A tyrosine on a strand of the target, 8-oxo-dGTP diphosphatase from Bacteroidales, marked the middle of this binding site, with a largely charged helix alongside it. The binder was a 90-residue minibinder. Structures and outcomes alike were computed rather than measured, with each change in binding reflecting how a structure prediction model rated that variant's interface.

Target sequence: MSTQEDIIDVVAAVVRDDDRYLCVQRRRSHRAYNSEHWEFPGGKVKAGESRHEALLREIREEMDWDVYVGRPLGCVVHAYPDFTIRLWPYLCKPGDGPFTLLEHLDARWLTREEAEGLNWTAADRQVLALLP

Starting binder: GNHLRRAIRILRKIIKPLEDKINKAQAIIDPLMELEGIFKEAGLTELAEEANDTAWKYAKHLTKLLLKLIPIKKILNKVEKELEDAENNH

Here is the predicted structure of the unmutated complex.
Amino acid sequence: MSTQEDIIDVVAAVVRDDDRYLCVQRRRSHRAYNSEHWEFPGGKVKAGESRHEALLREIREEMDWDVYVGRPLGCVVHAYPDFTIRLWPYLCKPGDGPFTLLEHLDARWLTREEAEGLNWTAADRQVLALLP
Amino acid sequence: GNHLRRAIRILRKIIKPLEDKINKAQAIIDPLMELEGIFKEAGLTELAEEANDTAWKYAKHLTKLLLKLIPIKKILNKVEKELEDAENNH
């Protein structure tokens, strides 16, 4: 029996430049369902943070970068074997300057159609339906 | 203690105006981005562009406010932890 106590709030930055979205590849991990899969950059919301604050913190930690945060794109709930994710994507624009990949294997600027060909995490694949 | 509680009160006085400005900006951004979508669907390209440009001007402002708020909230969180530890160590 699953427990309701294992729900994790996660934010994602859907960073759009023209008709392209920033997609990033997770590094290898012991969780095969997410290892080296593609996602939108982001991470867990910490206690005492708003979702906006978490988003900006995660982009700085993962990419040494700032983005401009726009509107929410809804919410995705997905049950993985180990936990349930409640994913909050936000439409963003690129900030100034380049980013550096500090934690991800790769990053690509892809159209929606191109992005659908990537091996996404199950949760982030559902975000593709929410892209403007 | 008393000094930690006083520090928390001061930090919250700094934080509240920033949060109010952030909330006001968000309340403008969200409808403007919705309007951009409506105008695009209606073929009103110039209005869609104006709504989009205006929304992102506010989004840049919102982001600058958040970047000011984050370090101040970090200090508050640390002071709150110190107070919790002090009250739990007896």

That tyrosine, Tyr68, met Trp56, Lys60 and Thr63 of the binder's second helix, which continued across the target's Leu56 and Glu53. The binder's first helix reached the target's His52 and Arg71. Each round made one mutation in the reference, meaning the best design so far, and only improvements were carried forward.

## Round 1: Ile70Tyr

The binder's Ile70, on the second helix, rested against the target's Glu53 and Leu56. With tyrosine there, the modelled interface deteriorated. The ring touched target Arg57 instead, and binder Thr63 lost contact with Leu56, suggesting that tyrosine was too bulky for the space.

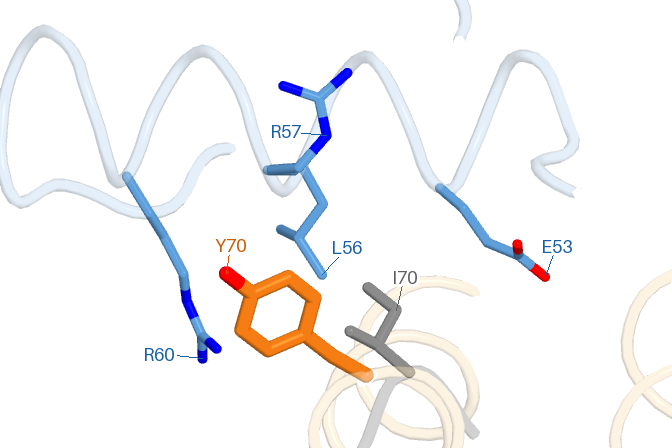
Ile70Tyr near Glu53, Leu56, Arg57 and Arg60, with the old side chain gray, the new one orange and target residues blue. In every panel, a dashed line is a polar contact in that particular model; the text counts only contacts that most of the models share.

## Round 2: Ile70Lys

Lysine next replaced the same isoleucine over the target's Glu53 and Leu56. By the model, this variant was less likely to bind. Lys70 found no steady partner, and binder Lys73 no longer lay against Glu53. A flexible, charged chain probably made a poor substitute for compact hydrocarbon.

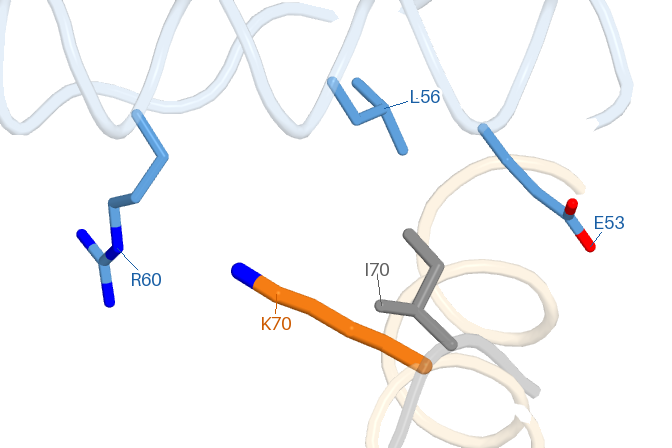
Ile70Lys beside the target's Glu53, Leu56 and Arg60.

## Round 3: Thr45Pro

Thr45, in the binder's second helix, had no lasting contact with the target. Proline left the modelled interface about the same. It made no steady contact either, and perhaps sat early enough in the helix to spare the binding face.

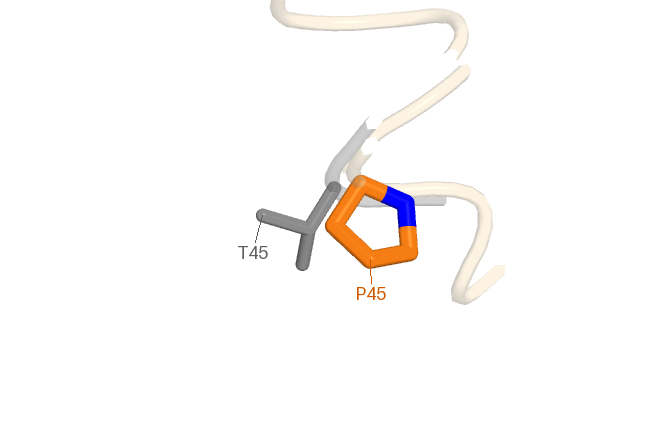
Thr45Pro, with no target residue near enough to be drawn.

## Round 4: Thr63Ile

The binder's Thr63 lay against the target's Leu56 and Tyr68 and hydrogen-bonded to the backbone of Val69. Isoleucine made the design far less likely to bind, by the model, and the binder could no longer be placed reliably. Exchanging the hydroxyl for more hydrocarbon probably crowded the strand and left its backbone without a partner.

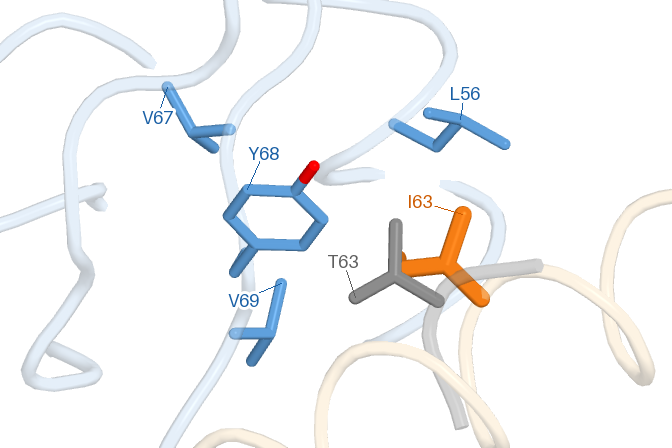
Thr63Ile among the target's Leu56, Val67, Tyr68 and Val69.

## Round 5: Leu69Asn

Leu69 of the binder's second helix only grazed the target's Glu53. The modelled interface held steady with asparagine. The contact stayed just as faint, implying that this side chain contributed little.

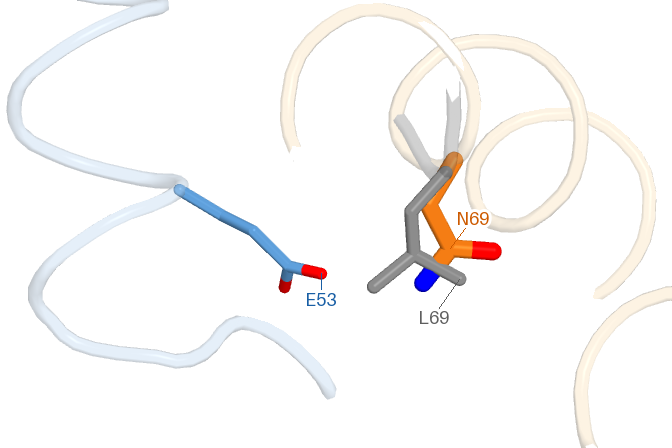
Leu69Asn next to the target's Glu53.

## Round 6: Ala59Pro

Ala59, in the middle of the binder's second helix, brushed the target's Val69. The modelled interface deteriorated when it became proline. Pro59 met target Tyr68 and binder Thr63 gained a hydrogen bond to the backbone of target Val67, but binder Ile70 left target Leu56. Proline cannot donate a helical hydrogen bond and may have bent the helix.

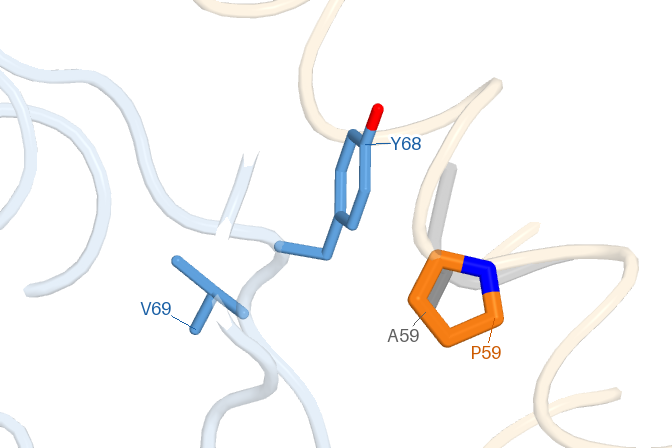
Ala59Pro by the target's Tyr68 and Val69.

## Round 7: Leu69Pro

Proline was then placed at the binder's Leu69, which skimmed the target's Glu53. The modelled interface deteriorated sharply, leaving no dependable arrangement of the two chains. Since asparagine had been tolerated here, the likely cause was a disrupted helix backbone amid the contacting residues.

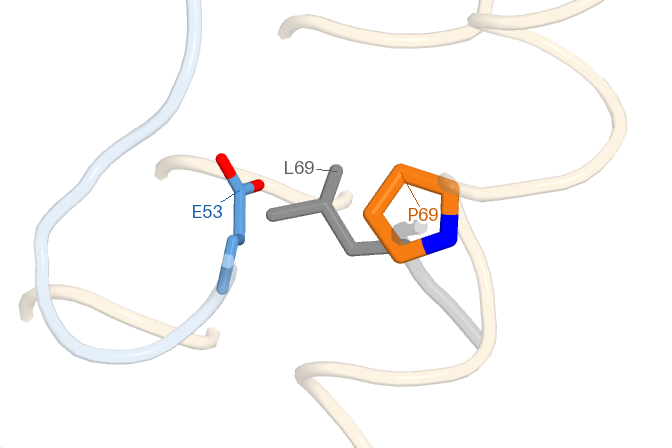
Leu69Pro near the target's Glu53.

## Round 8: Asp30Thr

On the binder's first helix, Asp30 made glancing contact with the target's Arg71 and Pro72. Threonine improved the modelled interface, and this variant became the reference. Thr30 settled against Arg71, where its methyl group may have suited the arginine's hydrocarbon stem better than a carboxylate that formed no salt bridge.

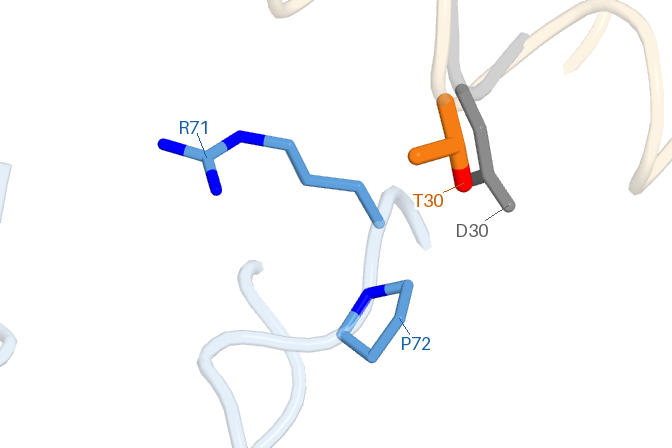
Asp30Thr beside the target's Arg71 and Pro72.

## Round 9: Met33Glu

One turn along, the binder's Met33 covered the target's Gly70 and Arg71. With glutamate, the design was about as likely to bind, by the model. Glu33 kept the Arg71 contact without a salt bridge. Binder Gln26 lost its hydrogen bond to target His52, and binder Ile29 left Gly70, but relief of a repulsion between binder Glu19 and target Glu53 may have compensated.

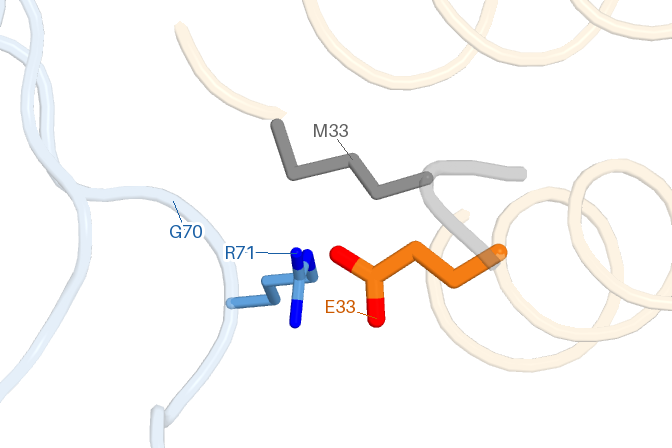
Met33Glu by the target's Gly70 and Arg71.

## Round 10: Gln26Tyr

Gln26, on the binder's first helix, leaned on the target's His52 and hydrogen-bonded to it. Tyrosine made binding less likely, by the model. The ring still touched His52, without the bond. Because that bond had disappeared in the previous round at no net cost, bulk seemed the likelier problem.

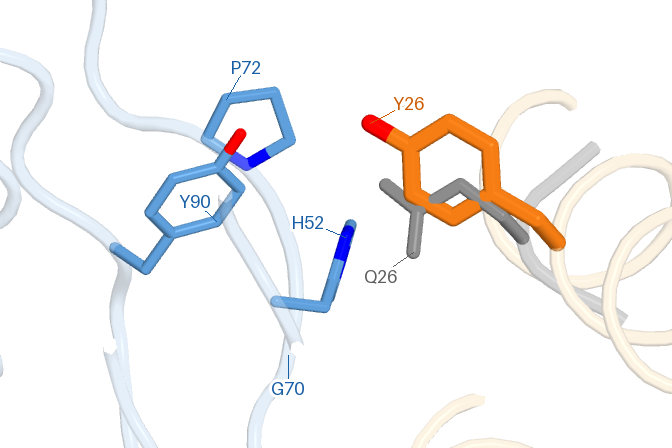
Gln26Tyr among the target's His52, Gly70, Pro72 and Tyr90.

## Round 11: Leu62Lys

Leu62, on the binder's second helix, lightly touched the target's His52 and Val69. Lysine left the modelled interface essentially unchanged. It lay against both residues and hydrogen-bonded to His52 and the backbone of target Val69 and Gly70, while binder Gln26 lost its bond to His52. That loss and the cost of partly burying a charge may have cancelled the gains.

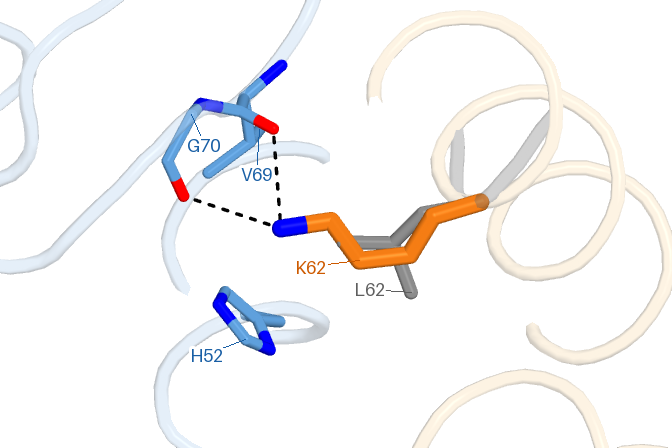
Leu62Lys near the target's His52, Val69 and Gly70.

## Round 12: Leu62Gln

Glutamine then replaced the same leucine at the fringe of the target's His52 and Val69. The design was more likely to bind, by the model, and Gln62 joined Thr30 in the reference. Its contacts remained faint and did not explain the gain.

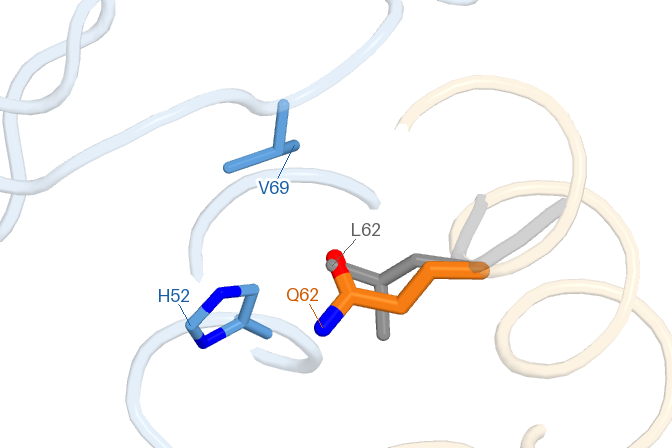
Leu62Gln beside the target's His52 and Val69.

## Round 13: Gln26Asn

The binder's Gln26 now hydrogen-bonded to the target's His52 and the backbone of Gly70. Shortening it to asparagine made little difference to the modelled interface. Asn26 scarcely reached His52 and made neither bond, suggesting that both were dispensable.

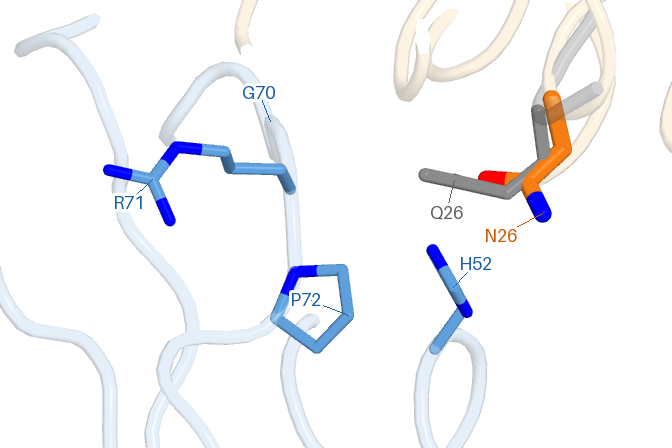
Gln26Asn among the target's His52, Gly70, Arg71 and Pro72.

## Round 14: Met33Tyr

The binder's Met33, still against the target's Gly70 and Arg71, became tyrosine. The modelled interface improved, and the mutation entered the reference. Tyr33 lay on target Arg71 and Pro72 and hydrogen-bonded to the Arg71 backbone, so a flat ring with a polar tip appeared to suit this edge.

Other contacts shifted too. Binder Glu36 formed a salt bridge with Arg71 and binder Trp56 reached target Val69, although binder Lys60 approached the like-charged target Lys93. The binder's Gln26 lost its bond to target His52, and its Ile29 and Thr30 came away from Gly70 and Arg71, respectively.

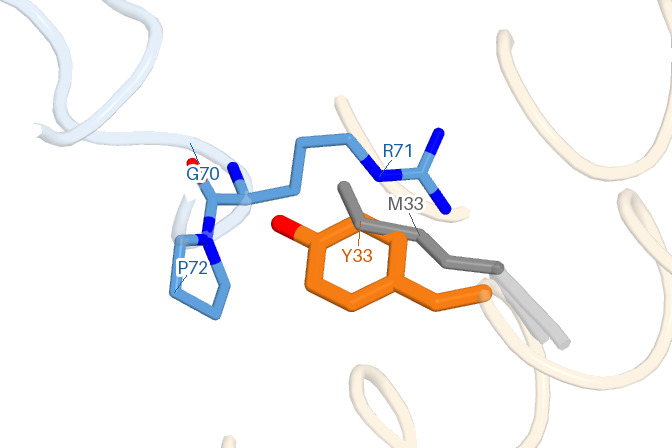
Met33Tyr by the target's Gly70, Arg71 and Pro72, with the old binder laid onto the new pose.

## Round 15: Gln62Phe

The binder's Gln62 was just within reach of the target's His52. With phenylalanine, the modelled interface deteriorated. The ring pressed on His52 and binder Tyr33 gained contact with target Gly70, so lost contacts were not the explanation. This spot may have preferred a neutral polar group.

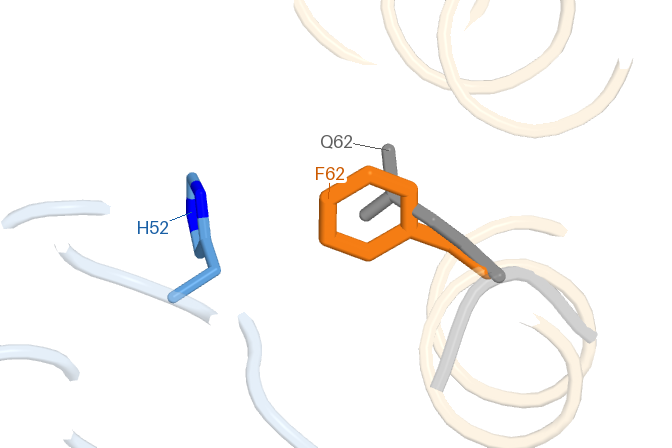
Gln62Phe next to the target's His52.

## Round 16: Ala59Leu

Leucine replaced the binder's Ala59, which had only slight contact with the target's Val69. By the model, binding became far less likely. Leu59 met target Gly70, and binder Lys40 neared the like-charged target Arg71 as binder Lys60 withdrew from target Lys93. The larger side chain probably acted as a wedge between helix and strand.

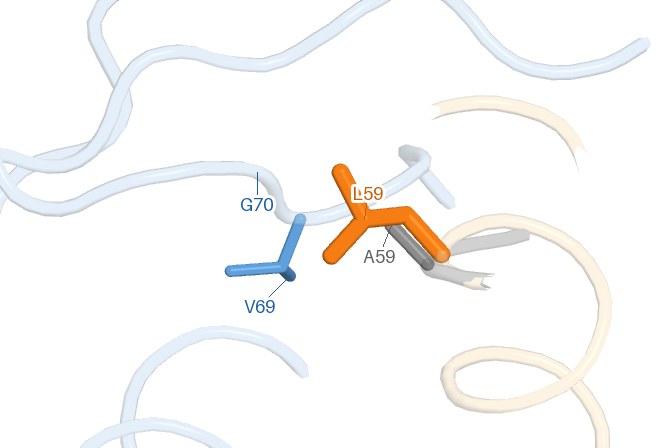
Ala59Leu beside the target's Val69 and Gly70.

## Round 17: Ile70Val

The binder's Ile70, on the target's Glu53 and Leu56, was trimmed to valine. The modelled interface was much the same, so the reference stood. Val70 kept Glu53 and exchanged Leu56 for target Arg57, while binder Leu69 closed on Glu53. A compact, branched hydrocarbon seemed to matter more than the Leu56 contact itself.

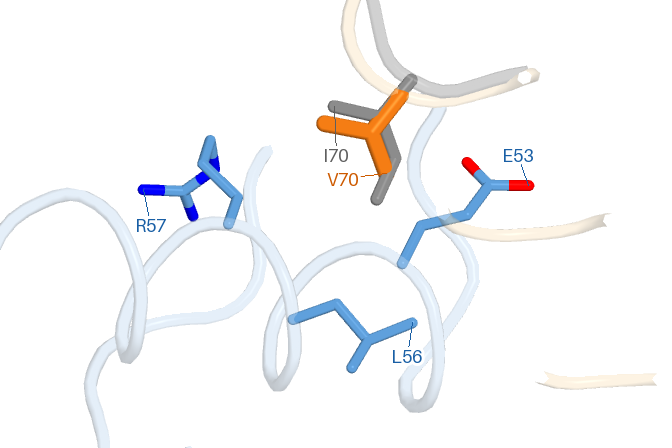
Ile70Val near the target's Glu53, Leu56 and Arg57.

## What the predictions favored

The best design carried Asp30Thr, Met33Tyr and Leu62Gln and was, by the model, far more likely to bind than the start.

Final binder: GNHLRRAIRILRKIIKPLEDKINKAQAIITPLYELEGIFKEAGLTELAEEANDTAWKYAKHQTKLLLKLIPIKKILNKVEKELEDAENNH

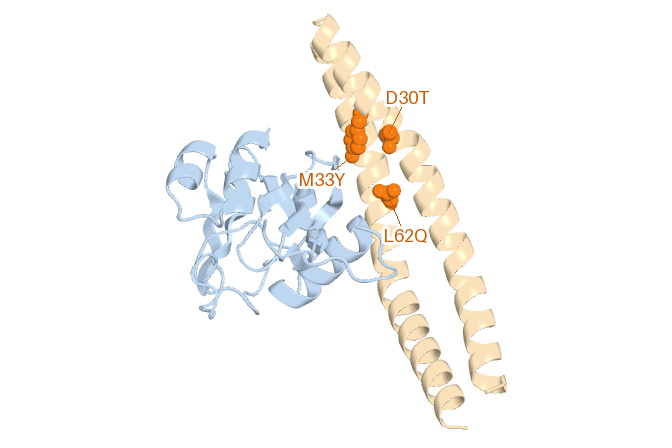
The final complex, with the target pale blue, the binder pale orange and side chains that differ from the start as orange spheres.

The binder's second helix carried most of the predicted interface. Its Trp56 spread over the target's strands around Tyr68, which its Lys60 also touched. Its Leu66 and Leu67 covered target Leu56, and its Lys73 formed a salt bridge with target Glu53. None of these was mutated, so their importance was inferred from contacts alone.

Among the binder positions tested, the predictions favored threonine at 63 to bond with the target backbone, a small residue at 59, isoleucine or valine at 70, and neutral, polar glutamine at 62. On the first helix, they favored threonine at 30 and tyrosine at 33, near the target's Arg71. They disfavored proline within the contacting stretch of the second helix, aromatic rings at 26, 62 and 70, lysine at 70, and larger hydrophobic side chains at 59 and 63.